The target is a DHHA1 domain-containing protein from Mycoplasmatota, and the sequence used here may be just one domain of it. The site spans two helical stretches, a short piece of strand and the adjoining loops, mixing charged side chains with a small hydrophobic patch and a run of glycines.

Target sequence: MAYYDKVVPTDVVSMAADEILRTAGRKAAFVIAKMSDEKGYKLSARGIETNVQVIAEAVGGGGHFASAAARTKEPLKVFVENIRQAIIDKKEG

The binder is a nanobody of 116 residues, which starts as: QVQLQESGGGLVQAGGSLRLSCVASGRGARIYSAVWFRQAPGKERKFVAAIGPGVTEYAESVKGRFTISRDNAKNTVHLQMNSLKPEDTAVYYCHSNLPGLPGEYWGKGTQVTVSS

All structures and effects described here are computed predictions, not measurements. Residues are numbered sequentially along each chain, not by an antibody scheme. Each round tests a mutation on the working design, meaning the best one so far.

Is G52P harmful or helpful to the complex with the target? Harmful, by the prediction, so it is dropped. Gly52 in the binder's CDR2 only grazes target Asn82, and with proline there the nanobody cannot be placed reliably. Proline adds bulk and restricts the backbone, and this position may tolerate neither.

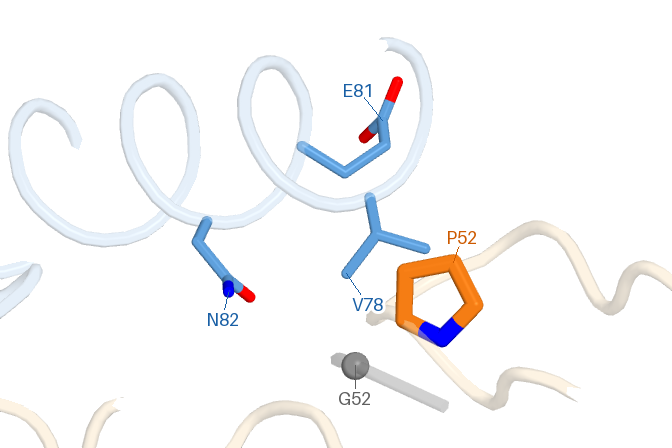
G52P is shown near target Val78, Glu81 and Asn82, with the old side chain gray, the new one orange and target residues blue. The close-ups each come from a single predicted structure, whose polar contacts are dashed; some don't hold up in repeat predictions, and the text doesn't count them.

Is it true that N97D would leave binding unaffected? No, predicted binding drops, and the asparagine stays. Binder Asn97, in CDR3, hydrogen-bonds to target Thr72 and to the backbone of target Val59 and Arg71. The variant has no dependable pose. Aspartate has a similar shape but is charged and lacks the amide's hydrogen-bond donor, which probably matters here.

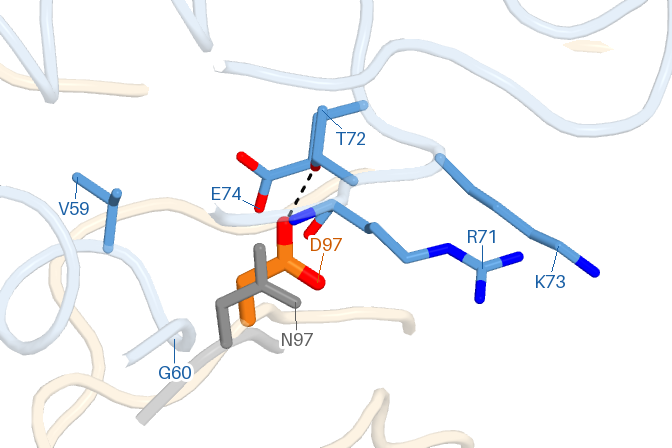
N97D is shown with target Val59, Gly60 and Arg71 through Glu74.

Should A50V go forward into affinity maturation? No, it is expected to undermine binding. Ala50 in the binder's CDR2 rests against target Val78, whereas the valine variant finds no convincing fit. A larger hydrophobic group might seem suited to this patch, but there may be room for only a methyl.

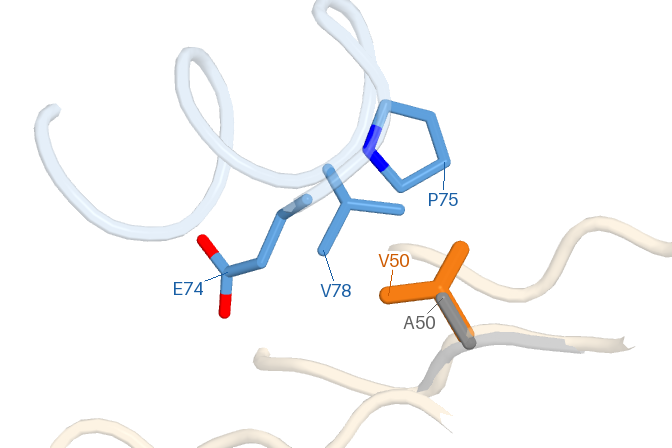
A50V is laid onto the earlier design's pose, beside target Glu74, Pro75 and Val78.

Does the L98F variant outperform the working design at binding? No, they are predicted to perform alike, so leucine remains. Binder Leu98, in CDR3, only brushes target Glu57 and Gly60, which suggests that its side chain contributes little. The variant's placement is too uncertain to say what the phenylalanine ring does.

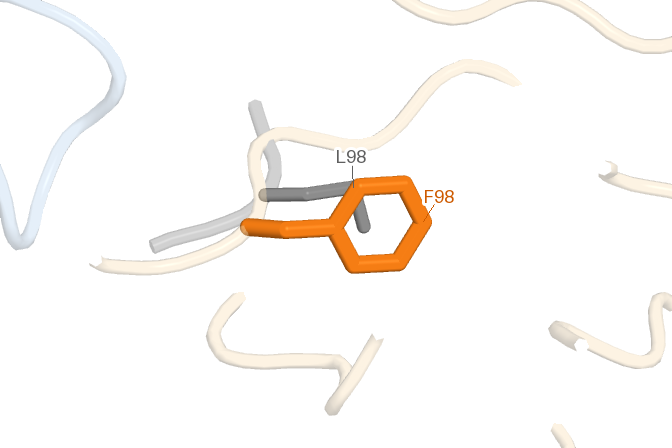
L98F is shown with no target residue close enough to be drawn.

Does V35T harm or help the complex? It helps in the prediction, and it joins the working design. Val35 in the binder's CDR1 lies against target Glu74, while threonine makes only light contact with target Glu74 and Pro75. Threonine keeps the branched shape and adds a hydroxyl, which may be more comfortable beside an acidic group.

The gain could also come from shifts elsewhere. Binder Pro53 now meets target Glu81 and Asn82, and binder Gly103 forms a backbone hydrogen bond with target Gly60. In exchange, binder Tyr32 loses its hydrogen bonds to the backbone of target Asn82 and Ala86, and binder Glu57 leaves target Val78.

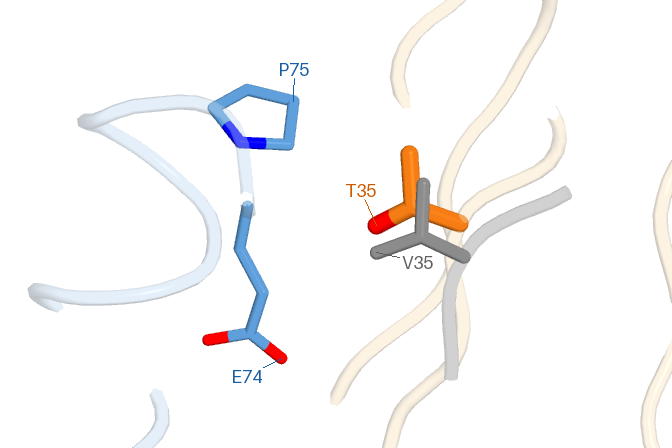
V35T is shown with target Glu74 and Pro75.

Would P53V leave binding as it is? No, binding is expected to fall, so proline is kept. Pro53 in the binder's CDR2 sits against Glu81, Asn82 and Gln85 on a target helix. With valine, no clear binding arrangement emerges. The two residues are similar in size, so the ring's shape or its hold on the backbone may be what counts.

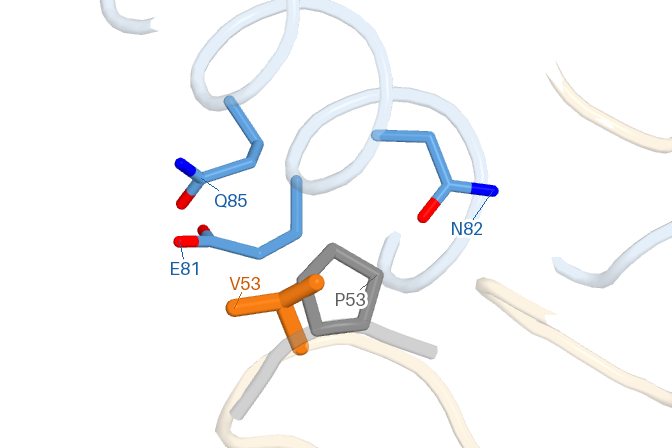
P53V is shown with target Glu81, Asn82 and Gln85.

Should P99K be carried forward? No, it weakens the modelled binding. Binder Pro99, in CDR3, lightly touches target Glu57 and Ala58. A lysine could in principle pair with that glutamate, but the variant yields no trustworthy pose to support the idea. The proline may serve mainly to shape the loop.

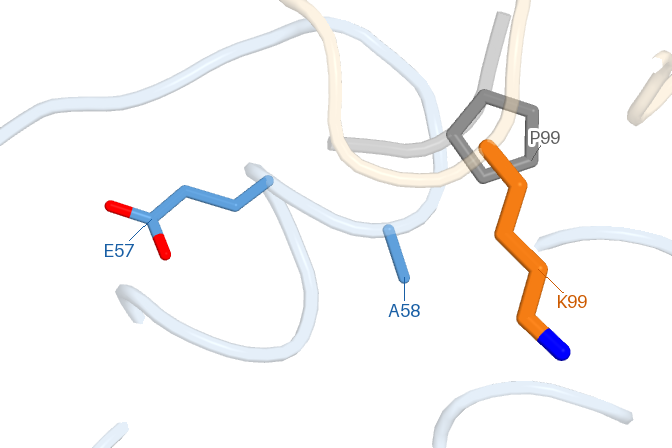
P99K is laid onto the earlier design's pose, beside target Glu57 and Ala58.

With Thr35 now in place, does an N97D variant outperform the working design? No, it is predicted to underperform by a wide margin and is set aside. Here binder Asn97 nestles against target Thr72, hydrogen-bonding to it and to the backbone of target Arg71. Aspartate again leaves the complex unresolved, reinforcing the inference that this strand needs a neutral partner able to donate hydrogen bonds.

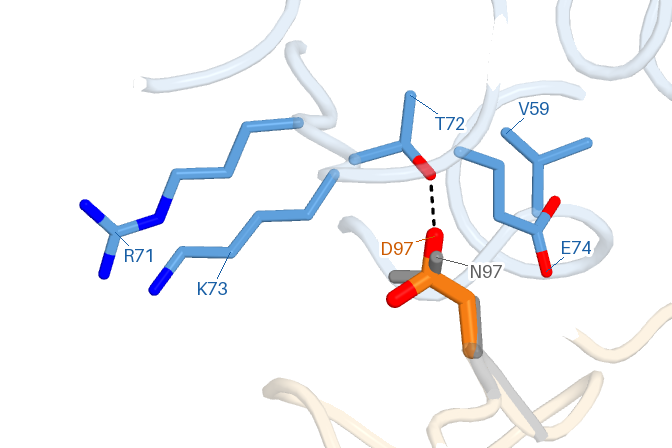
N97D is shown with target Val59 and Arg71 through Glu74.

Is P53L harmful or helpful to the complex? Very harmful, as computed, and it is discarded. Binder Pro53 fits against target Glu81, Asn82 and Gln85, but the leucine variant has no settled position on the target. Like valine, leucine gives up the ring, and its longer side chain may also crowd the helix.

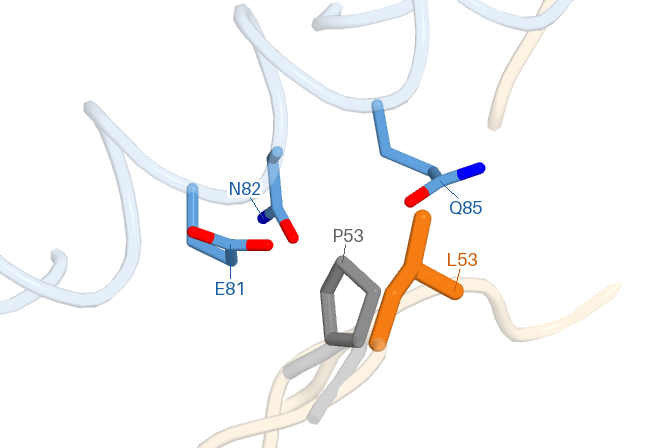
P53L is shown with target Glu81, Asn82 and Gln85.

Is it true that P99A would make no difference to binding? No, predicted binding declines, so proline stays. Binder Pro99 makes only glancing contact with target Glu57 and Ala58, yet the alanine variant cannot be positioned with confidence. Since both a small neutral residue and a long charged one lose ground, the likely common cause is the loss of proline's rigidity.

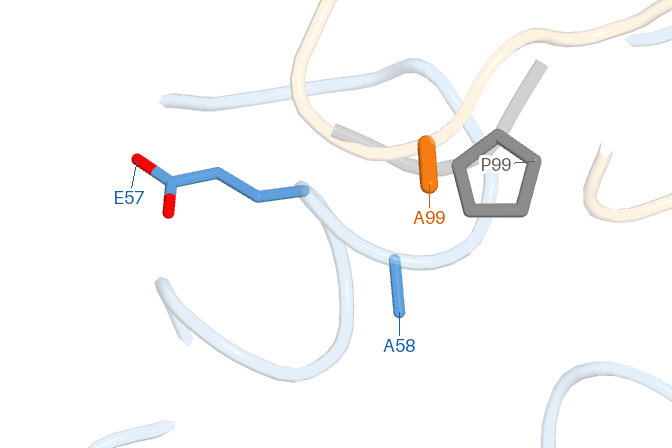
P99A is shown with target Glu57 and Ala58.

Does G103Y belong in the next stage of affinity maturation? No, it is expected to reduce binding. Gly103 in the binder's CDR3 shares a backbone hydrogen bond with target Gly60, while tyrosine makes no lasting contact. Binder Pro53 also slips from target Glu81 and Asn82, and binder Glu104 from target Thr72, although binder Tyr32 regains its contacts with target Asn82 and Ala86. Glycine probably permits a close approach of the backbones that a bulky residue disturbs.

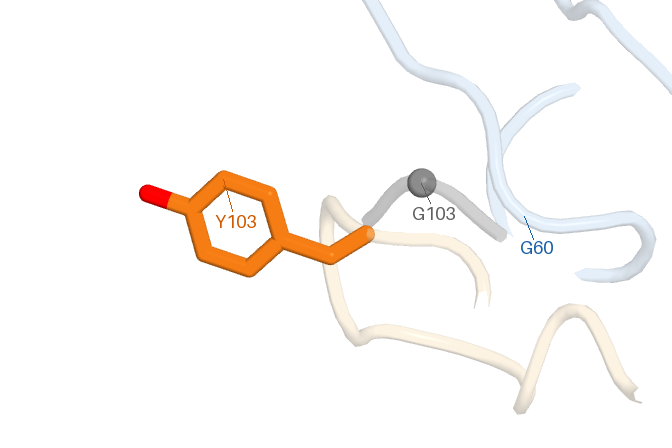
G103Y is shown with target Gly60.

Does the T35N variant bind better than the working design? No, its predicted binding is far poorer, and threonine is retained. Binder Thr35 just reaches target Glu74 and Pro75, and with asparagine the pose becomes unreliable. Polarity alone therefore seems insufficient. The compact, branched shape shared by valine and threonine may be needed too.

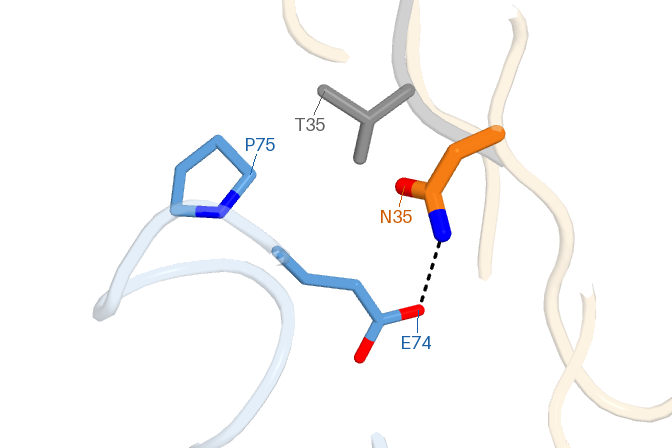
T35N is shown with target Glu74 and Pro75.

Does V55T help or harm the complex? It harms the modelled complex and is not kept. Val55 in the binder's CDR2 lies against target Val78 and Glu81, whereas threonine holds only the Val78 contact. This is the same swap that helps at position 35, but here the hydroxyl lands near a hydrophobic side chain, where a methyl probably serves better.

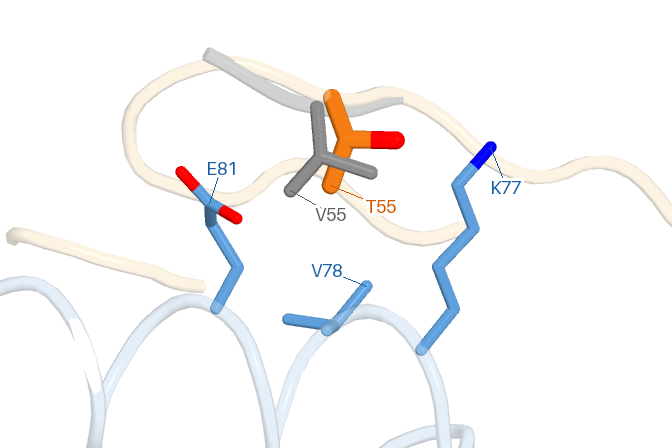
V55T is shown with target Lys77, Val78 and Glu81.

Would P102F leave binding to the target unaffected? No, binding is predicted to rise, and the mutation joins V35T in the working design. Pro102 in the binder's CDR3 scarcely reaches target Gly60, while phenylalanine settles against target Gly61. Glycines leave their backbone exposed, plausibly giving a flat aromatic ring a surface to cover.

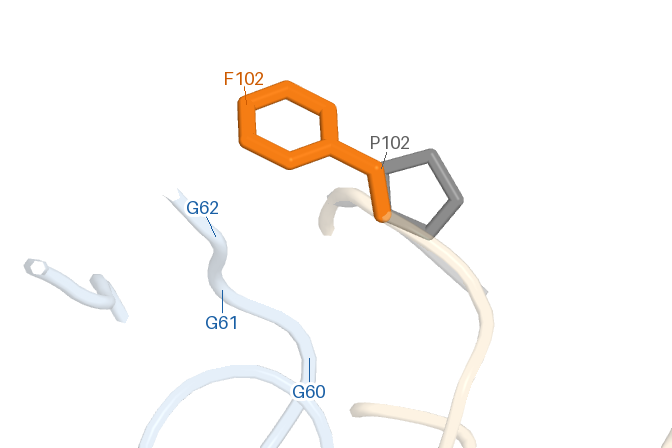
P102F is shown with target Gly60, Gly61 and Gly62.

Should L101M be taken forward? No, computed binding is weaker. Binder Leu101, in CDR3, skims target Glu57 and Gly60, and methionine keeps only a faint touch on Gly60. These marginal contacts do not explain the loss.

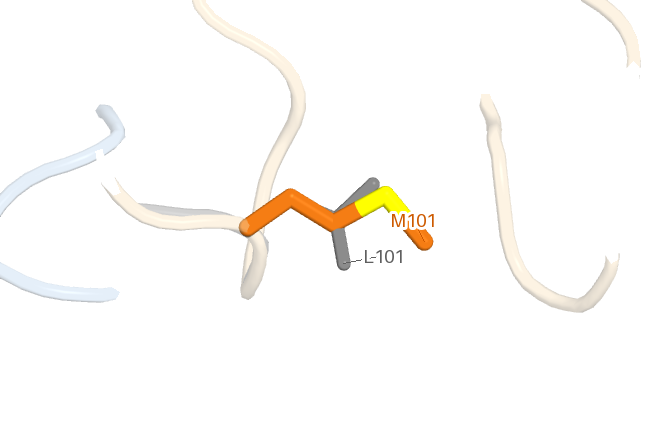
L101M is shown with no target residue near enough to be drawn.

Does the binder's E57R variant outperform the working design? No, it is predicted to underperform, so glutamate stays. Binder Glu57, in CDR2, lies against target Lys77, an opposite charge. Arginine reaches target Val78 but brings a positive charge close to that lysine, making repulsion a likely cost. Binder Tyr32 also loses contact with target Gln85, and binder Pro53 with target Glu81 and Asn82.

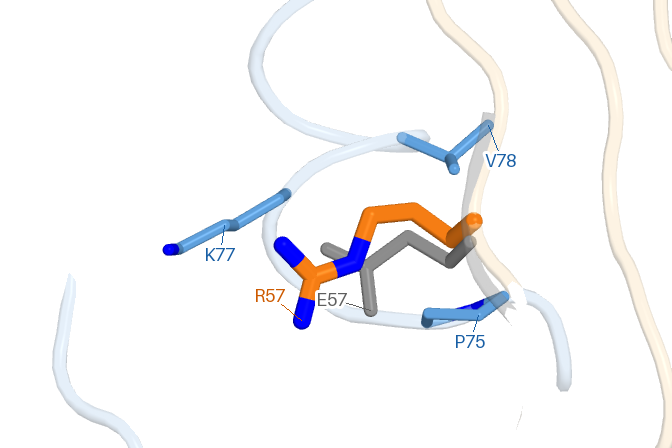
E57R is shown with target Pro75, Lys77 and Val78.

Is E57G, at the same binder position, harmful or helpful? Harmful, according to the prediction, and it is dropped. Glycine gives up the glutamate's contact with target Lys77 and makes no stable one of its own. Because removing the side chain hurts even without repulsion, the glutamate appears to contribute in its own right.

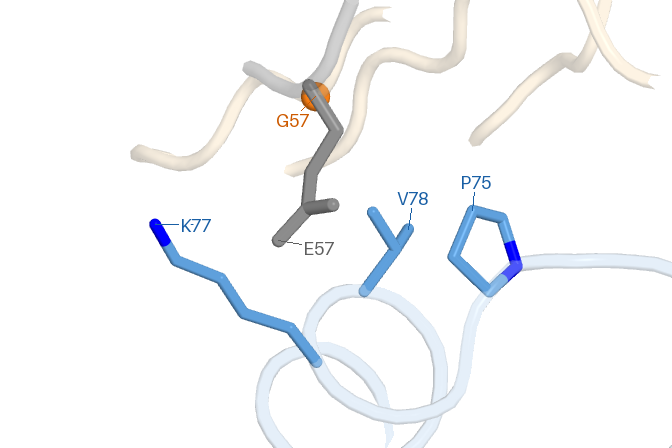
E57G is shown with target Pro75, Lys77 and Val78.

Is it true that G52L would leave binding unchanged? No, predicted binding falls sharply, and glycine remains. Binder Gly52 sits just within reach of target Val78 and Asn82, and the leucine variant has no credible pose. Together with the proline result, this suggests either very little space or a backbone shape that favors glycine.

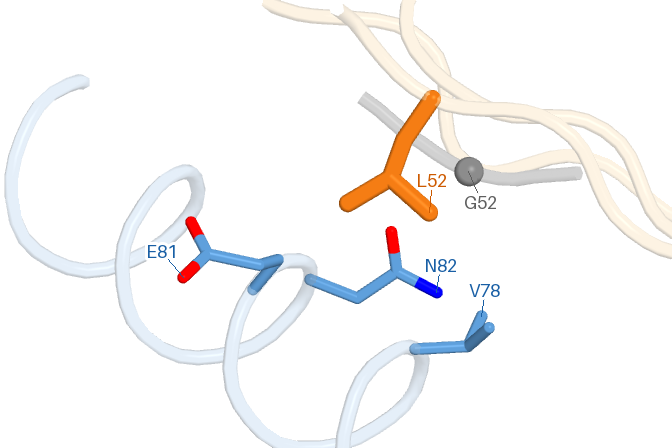
G52L is shown with target Val78, Glu81 and Asn82.

Should Y32K go forward into affinity maturation? Yes, it is expected to boost binding, and it enters the working design. Tyr32 in the binder's CDR1 leans on target Gln85, whereas lysine only grazes target Asn82. Binder Glu57 gains contact with target Pro75, while binder Pro53 parts from target Glu81 and binder Val55 from target Lys77. A positive charge may suit the acidic residues along this part of the target, but the lysine forms no salt bridge, and the contacts leave the gain largely unexplained.

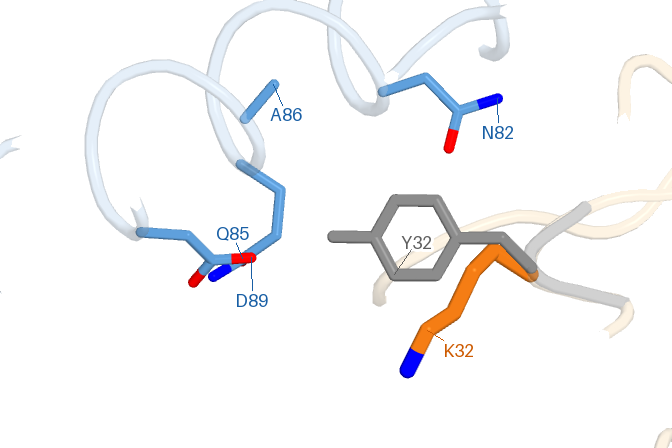
Y32K is shown with target Asn82, Gln85, Ala86 and Asp89.

The best design overall carries Y32K/V35T/P102F. It is predicted to bind far better than the starting nanobody, with moderate confidence in the modelled interface.

Final sequence: QVQLQESGGGLVQAGGSLRLSCVASGRGARIKSATWFRQAPGKERKFVAAIGPGVTEYAESVKGRFTISRDNAKNTVHLQMNSLKPEDTAVYYCHSNLPGLFGEYWGKGTQVTVSS

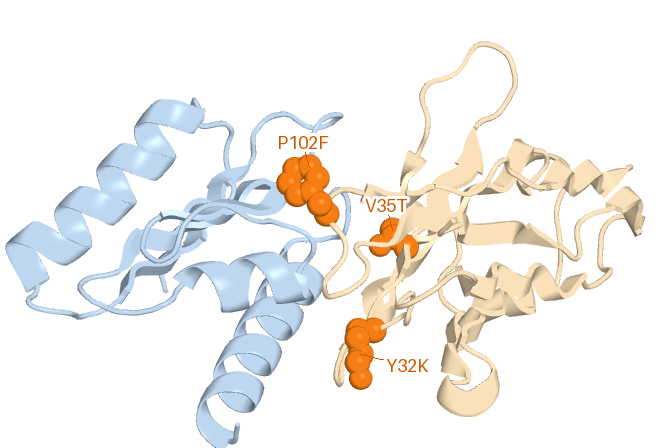
The whole final complex is shown with the target pale blue, the binder pale orange and the side chains that differ from the start as orange spheres.

What does this target want from a binder? Along its strand and the following loop, the predictions favor a neutral amide at binder position 97, hydrogen-bonding to target Thr72 and the Arg71 backbone. Target Lys73 forms a salt bridge with binder Glu104 and is flanked by binder Phe37, His95 and Trp106, while binder Ser33 hydrogen-bonds to target Glu74 and Asn82, though no round tests those positions. Beside target Glu74, a small, branched, polar threonine is preferred at binder position 35.

Around the target surface from Pro75 to Gln85, the predictions favor a compact CDR2 in the binder: small Ala50 and Gly52, rigid Pro53, hydrophobic Val55, and acidic Glu57 facing target Lys77. Lysine is preferred to tyrosine at binder position 32. At the target's glycine loop, they favor an aromatic ring at binder position 102, with Pro99, Leu101 and Gly103 preserved around it.

The binder changes they disfavor are added bulk at 50, 52 or 103, loss of proline at 53 or 99, aspartate at 97, asparagine at 35, a hydroxyl at 55, and removal or reversal of the negative charge at 57.